# Designing a minibinder for a Telmatospirillum HPt domain

A helical protein surface that mixes nonpolar side chains with polar and charged ones sets a binder two tasks. It must cover the nonpolar atoms without crowding them, and it must offer partners to the polar groups it shields from water. The target here, an HPt domain-containing protein from Telmatospirillum, presents such a surface to a 71-residue minibinder.

Target sequence: MSDKDSVEAAPSVEIDGERHFLVDQERLAILSEALGESKLTELTLTARQSILESAGELRANWQTGDVHAAGRSAHRLVGVAANFGWPALAAVARVIERACHDGTDGRQHAPQFEEILAASLAALSISPAG

Starting binder: MSKSLLERLEEAKEKSKSPAEFGLDKAAKIINEFKKENGVSEKEAKEAVDFLVDFHGLTKRLARKFVEVVL

Modelled complex:
């Protein structure tokens, strides 16, 4: 019927007054050209594991109130997300990391973090393979 | 006076005034060029892993996988 659902705009979210895409398609294309599709797939699986592990650590650190450890977990989320084409996830992780630098654990951002995390991982698994 | 792999990575970091400009694609290029010129020893591979962890913020497992797939 209508194809506007597929081409209106790439999914994005606003974080701290700035718009960020869930997936940076251009970044992924550059990595695919540099590494090849098979190797990028292997790396992406490892990157997903790293993100899920670091998110679990962040949640645990919020439960204990360990600001320094929460900051380290957020830092890892920023690095992995930025480099593997999840700019919105990187952006919300930066907000949490900044809060930890400022002396809070950033848990007020947990609802937004969880929504962006789930959406980001889903968007990559939806990305066209062929 | 040949530059080590780590020196090349650090030099590229300093020349890229934006962290977004020095991504994994450029790191892969540097590692591959060094490999073609000199080969990459186990020690040099570990130094590259540590650089990726420290500068790019990767986990150690992911950084190791990255270097492995580039070599």
């Amino acid at each position: 019927m209508s194809d506007k659902d597929s081409v209106e705009a790439a999914p994005s979210v606003e974080i701290d007054g700035e718009r960020h895409f869930l997936v940076d398609q251009e970044r992924l294309a550059i990595l695919s050209e540099a590494l090849g599709e098979s190797k990028l797939t292997e790396l992406t699986l490892t990157a997903r594991q790293s993100i899920l592990e670091s998110a679990g650590e962040l949640r645990a650190n919020w439960q204990t109130g360990d600001v320094h450890a929460a900051g380290r977990s957020a830092h890892r989320l920023v690095g992995v997300a930025a480099n593997f084409g999840w700019p919105a996830l990187a952006a919300v992780a930066r907000v949490i990391e900044r809060a930890c630098h400022d002396g809070t654990d950033g848990r007020q951002h947990a609802p937004q973090f969880e929504e962006i995390l789930a959406a980001s991982l889903a968007a990559l698994s939806i990305s066209p393979a062929g | 006076m040949s530059k080590s792999l780590l020196e090349r990575l650090e030099e590229a970091k300093e020349k890229s005034k934006s962290p977004a400009e020095f991504g994994l694609d450029k790191a892969a290029k540097i590692i591959n060029e060094f490999k073609k010129e000199n080969g990459v020893s186990e020690k040099e591979a570990k130094e590259a892993v540590d650089f990726l962890v420290d500068f790019h913020g990767l986990t150690k497992r992911l950084a190791r996988k990255f270097v492995e797939v580039v070599l």

All structures and outcomes below are computed predictions, untested by experiment. Each step makes replacements in the current lead, the best binder so far, and is judged against it.

## The loop and the helices around it

At the outset, the binder's helix 2 lies against target R27, I30, N83 and F84. Helix 3 ends near target N83, and a loop leads into helix 4, which runs along target L35, L43, T46 and their neighbors.

Step 1 combines T59V in the loop with V69F in helix 4, and predicted binding is much weaker. Valine resembles threonine in size but has no hydroxyl, so the hydrogen bond to target S50 disappears. Phenylalanine keeps the backbone hydrogen bond to target K39 and adds contact with E42. The lost polar bond is a plausible cost, though either replacement could be responsible.

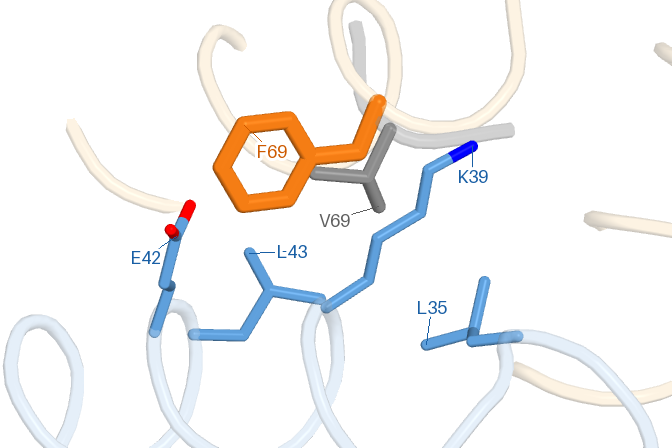
V69F beside target L35, K39, E42 and L43, with the old side chain in gray, the new one in orange and target residues in blue. Only one of the repeated predictions is pictured each time, with dashes for its possible hydrogen bonds; the text follows the consensus of the predictions, so the two can differ.

In step 2, G57Q in the loop and R61K in helix 4 are predicted to boost binding. Glycine only brushes the target, whereas glutamine lies against target H75 and G79 and hydrogen-bonds to H75. Lysine gives up arginine's salt bridge to target E53 in this model, so the new amide is the likelier source of the gain. Both replacements enter the lead.

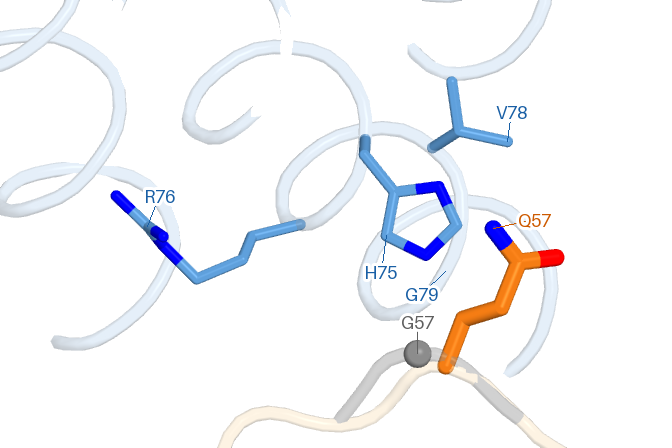
G57Q with target H75, R76, V78 and G79.

Step 3 pairs L24A in helix 2 with F66W in helix 4 and is predicted to be very damaging. In the lead, L24 rests on target N83 and F84, and F66 on target L35 and L43. With one nonpolar side chain shortened and the other enlarged, the binder can no longer be placed reliably.

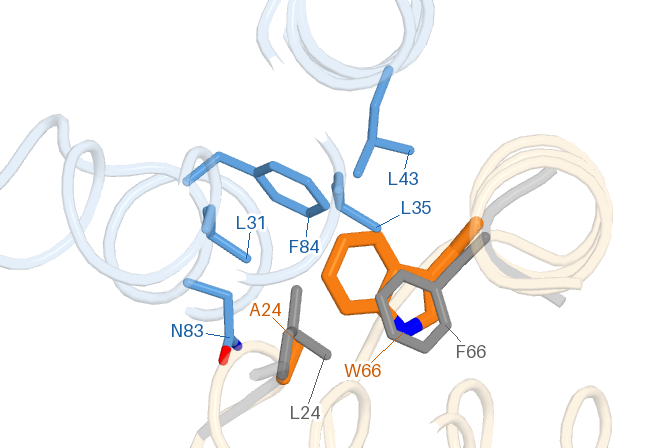
L24A and F66W with target L31, L35, L43, N83 and F84.

With D25M in helix 2 and Q57Y, step 4 is predicted to bind far worse. Methionine adds target L31 to the existing I30 contact, but tyrosine covers target H75 without hydrogen-bonding to it. Binder H56 also loses its backbone bond to target N83, and binder F66 leaves target L35, suggesting a disturbance beyond the replaced positions.

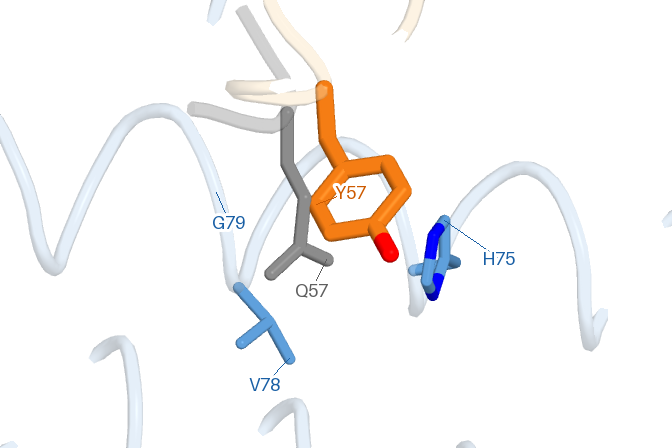
Q57Y near target H75, V78 and G79.

Step 5 changes adjacent loop residues, Q57N and L58F, and predicted binding is weaker. The shorter amide still bonds to target H75 but no longer reaches G79. Phenylalanine extends leucine's contact with target N83 to V80 and F84, while binder H56 loses its backbone bond to N83. The extra bulk may displace the loop.

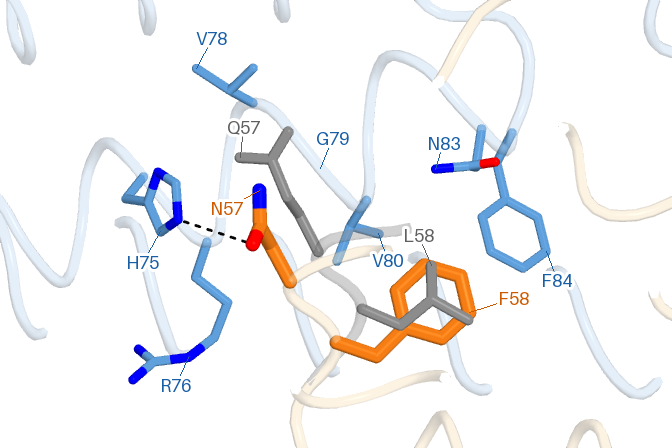
Q57N and L58F with target H75, G79, V80, N83 and F84.

## The nonpolar patch and its rim

Step 6 introduces A20K, in the loop before helix 2, and L62V in helix 4, a pair predicted to be advantageous. Lysine merely grazes target R27, where alanine has no steady contact. Valine keeps leucine's contacts with target T46, V80 and F84 but releases A47. Meanwhile binder Q57 gains a bond to the target H75 backbone, and binder T59 reaches target V80. A smaller residue at 62 may let the loop settle closer, although the two replacements are not separated. Both are carried forward.

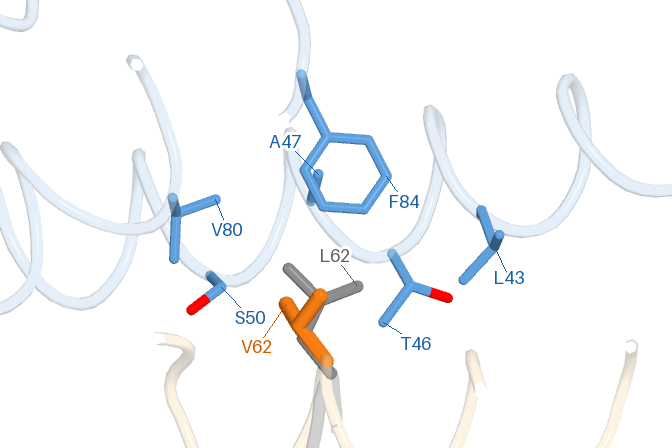
L62V among target L43, T46, A47, S50, V80 and F84.

D25Y and L58N, in step 7, are predicted to diminish binding sharply. Tyrosine hydrogen-bonds to target R27 and adds contact with L31. However, polar asparagine makes only glancing contacts where leucine sits against target N83, and binder F66 loses target L35. The gains at the rim apparently do not offset these losses.

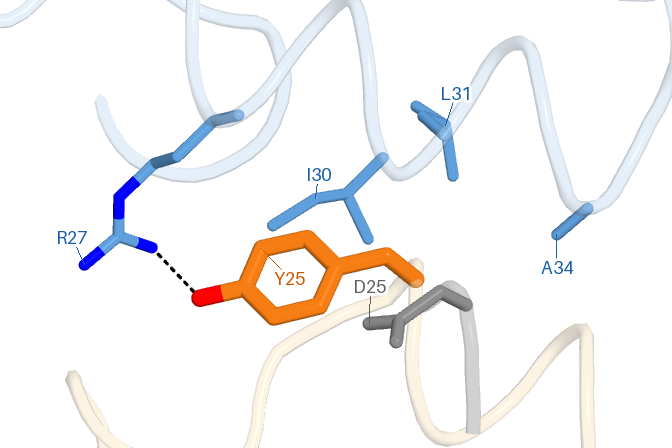
D25Y beside target R27, I30, L31 and A34.

Predicted binding is also much weaker in step 8, with L24Y and K61H, and no dependable pose emerges. In the current lead, K61 touches target T46 and forms a salt bridge with E53, a role that shorter, mostly neutral histidine is ill suited to fill. Tyrosine may also be too large or polar for leucine's place by target F84.

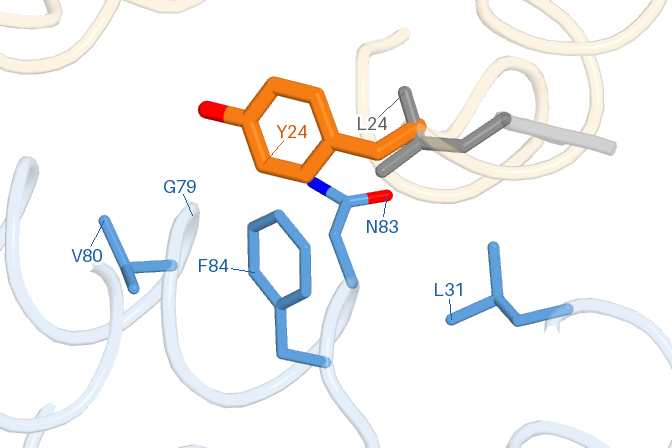
L24Y with target L31, G79, V80, N83 and F84.

Step 9 tries L24F with H56L at the end of helix 3, and the variant is predicted to bind far worse. Phenylalanine keeps target N83 and F84 and adds L31, while leucine preserves the backbone bond to N83. Binder L58 gains contact with target V80 as T59 loses it. These small shifts do not explain so large a decline.

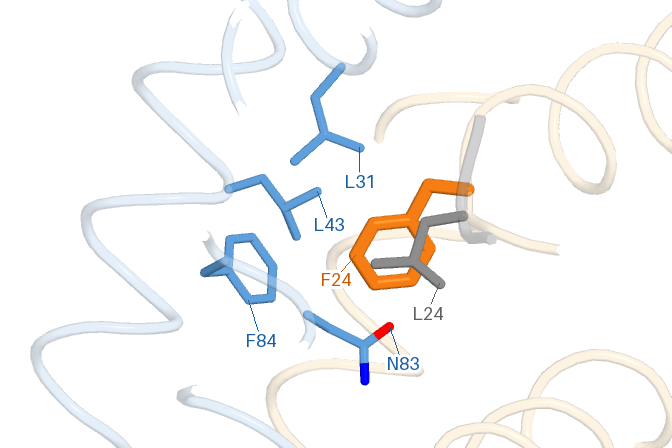
L24F with target L31, L43, N83 and F84.

In step 10, D25E and Q57S are predicted to be tolerated, with about the same binding, and the lead is retained. Longer glutamate forms a salt bridge with target R27, while serine gives up both hydrogen bonds to target H75. A gain may balance a loss, or both may matter little.

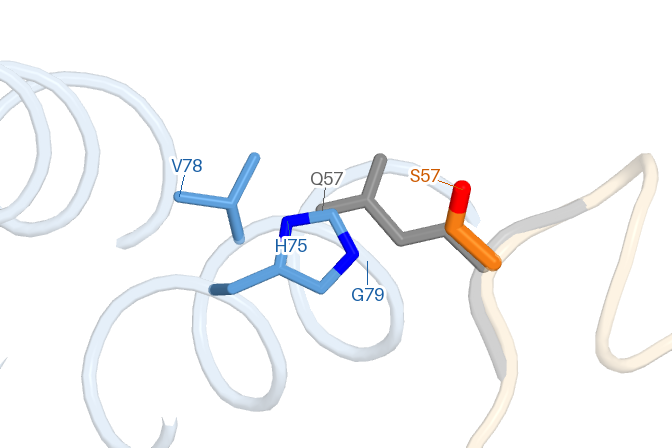
Q57S near target H75, V78 and G79.

T59L and K61H together, in step 11, are predicted to be very damaging. Leucine cannot hydrogen-bond to target S50 and also leaves V80, and histidine loses the salt bridge to target E53. Binder Q57 loses its bonds to target H75 as well, so the loop's polar attachments seem to depend on one another.

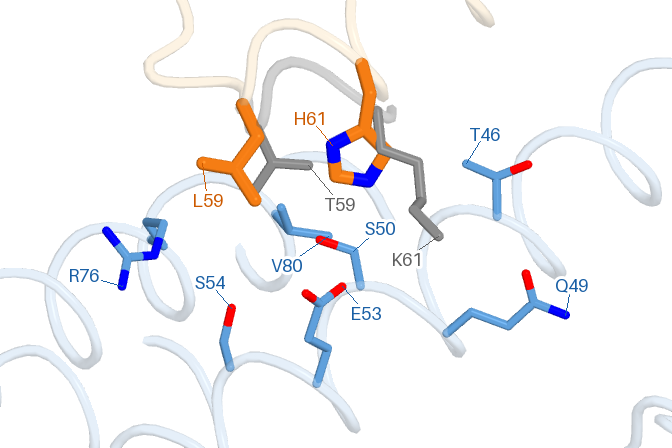
T59L and K61H with target T46, S50, E53, R76 and V80.

Step 12 combines L24I with F66W, and predicted binding is weaker. Isoleucine retains target N83 and F84 and adds L31, but tryptophan keeps only target L43, losing L35. The outcome is milder than with L24A and F66W in step 3, which suggests that position 24 needs some nonpolar bulk, although the leads differ.

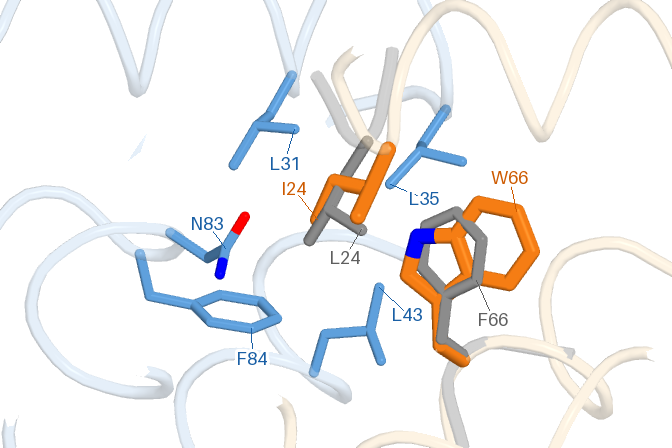
L24I and F66W with target L31, L35, L43, N83 and F84.

The aromatic pair of step 13, D25F and V62Y, is predicted to diminish binding greatly. The model finds no trustworthy arrangement for the complex. Valine sits among target T46, V80 and F84, where a tyrosine ring may not fit, though phenylalanine by target I30 could contribute too.

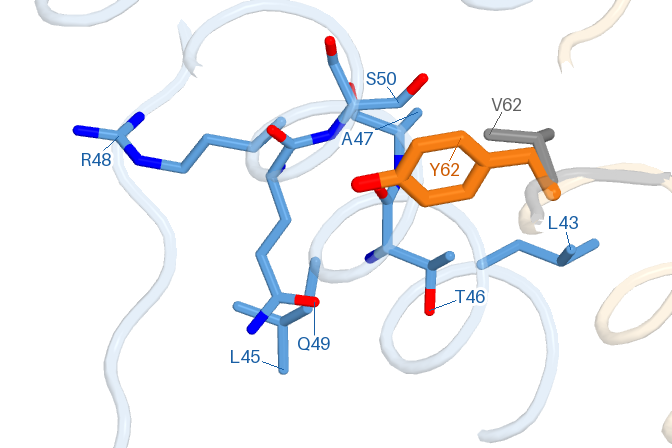
V62Y, laid onto the pose of the lead, with target L43, T46, A47 and S50.

## The loop and the face of helix 4

Step 14, H56N with Q57M, is predicted to bind worse. The two positions trade partners: asparagine hydrogen-bonds to target H75, and methionine takes over the backbone bond to target N83. The loop appears to shift, leaving glutamine's bond to the H75 backbone unreplaced.

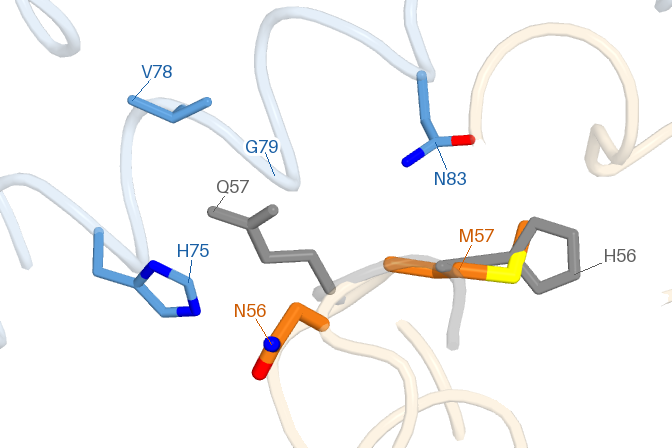
H56N and Q57M with target H75, V78, G79 and N83.

For Q57R and V62W in step 15, predicted binding is far weaker. Arginine touches target H75 without bonding to it. Tryptophan bonds to the target T46 backbone and reaches A47 and S50, but leaves F84. Binder D25 gains a salt bridge with target R27, yet binder T59 loses target S50's hydrogen bond and contact with V80. The large ring probably pushes the loop out of place.

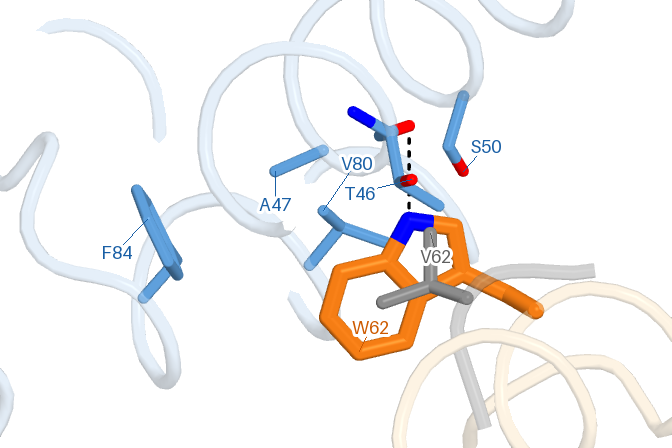
V62W among target T46, A47, S50, V80 and F84.

Step 16 places F66I and V69R in helix 4 and is predicted to be highly damaging. Isoleucine touches target L43 but falls short of L35. Arginine makes no lasting contact, whereas valine lies against target K39, E42 and L43 and bonds to K39 through its backbone. Repulsion from that lysine may play a part.

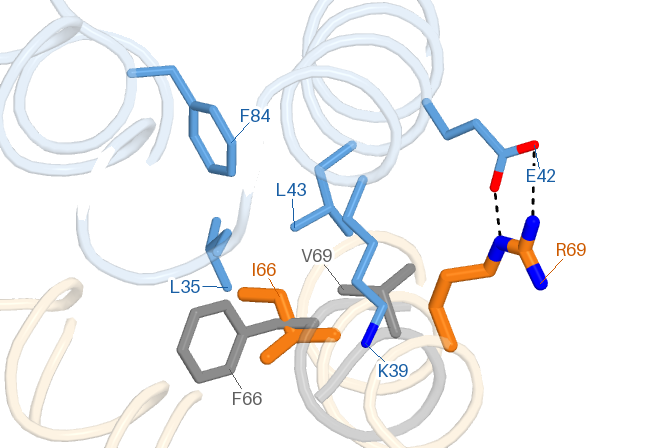
F66I and V69R with target L35, K39, E42, L43 and F84.

With L24V and F66P, step 17 is predicted to bind much worse, and in a different pose. Valine touches target L31, N83 and F84 and forms a backbone bond to N83, but proline loses both of phenylalanine's target leucines. Lacking a backbone NH, proline may also distort helix 4.

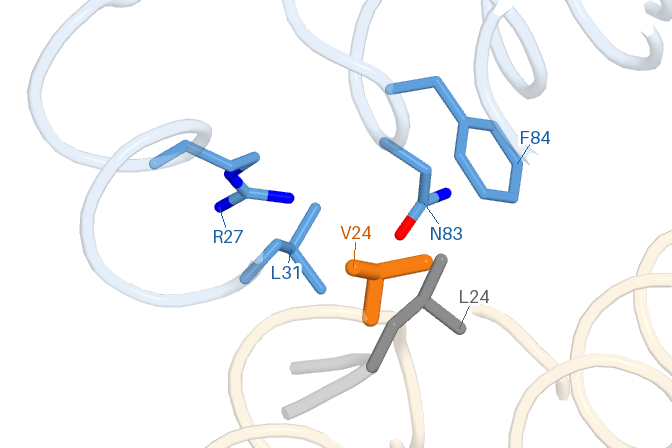
L24V with target R27, L31, N83 and F84.

Q57A and K65M, in step 18, are predicted to diminish binding. Alanine cannot maintain the hydrogen bonds to target H75. Methionine, in helix 4, preserves lysine's contacts with target L43 and T46 but lacks the charge for its salt bridge to E42. Either polar loss could account for the result.

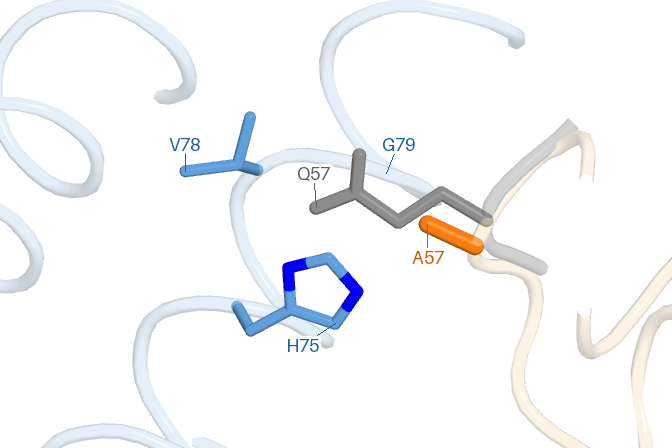
Q57A near target H75, V78 and G79.

Step 19 puts Q57L and T59W into the loop, and predicted binding is much weaker. Leucine forfeits the bonds to target H75, and tryptophan lies against target E53 and R76 with no bond to S50. Binder K61 and V62 both leave target T46, and V62 leaves V80, as though the ring props the surfaces apart.

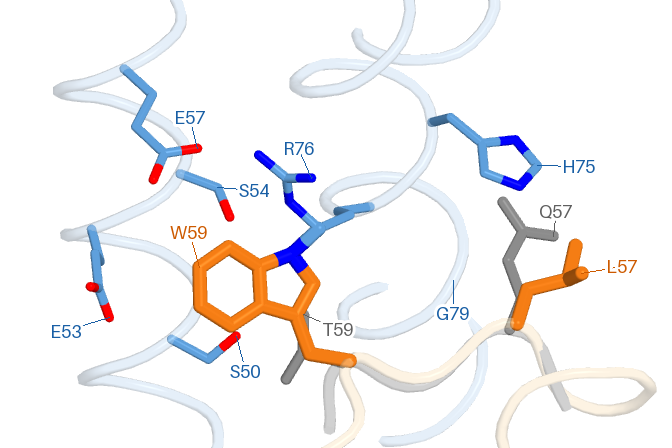
Q57L and T59W with target S50, E53, H75, R76 and G79.

## What the target asks of a binder

The best design is the lead from step 6, carrying A20K, G57Q, R61K and L62V. It has a confidently modelled interface and is predicted to bind far better than the starting binder.

Final binder: MSKSLLERLEEAKEKSKSPKEFGLDKAAKIINEFKKENGVSEKEAKEAVDFLVDFHQLTKKVARKFVEVVL

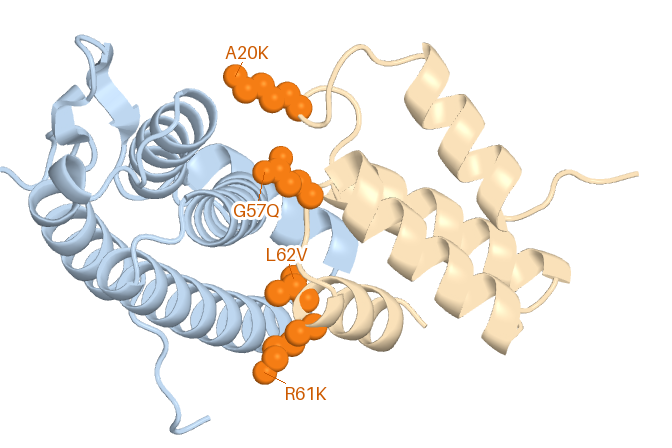
The final complex, with the target in pale blue, the binder in pale orange and the side chains that differ from the start as orange spheres.

Because every step changes two residues, preferences at single positions are inferences. The predictions favor closely fitted nonpolar side chains: leucine at binder position 24 against target N83 and F84, compact valine at 62 among target T46, V80 and F84, and phenylalanine at 66 spanning target L35 and L43. Binder L58 and V69 extend this surface.

Around it, they favor matched polar groups. Binder T59 offers a hydroxyl to target S50, binder K61 and K65 pair with target E53 and E42, and the backbones of binder H56 and V69 bond to target N83 and K39. Glutamine at 57 suits target H75, although serine is tolerated when an acidic residue at 25, there glutamate, pairs with target R27.

The predictions argue against large rings at 62, nonpolar replacements for the loop's hydrogen-bonding side chains, and changes at 66 that lose target L35. Added contact is a poor guide here, since several bulkier variants touch new target residues yet are predicted to bind worse.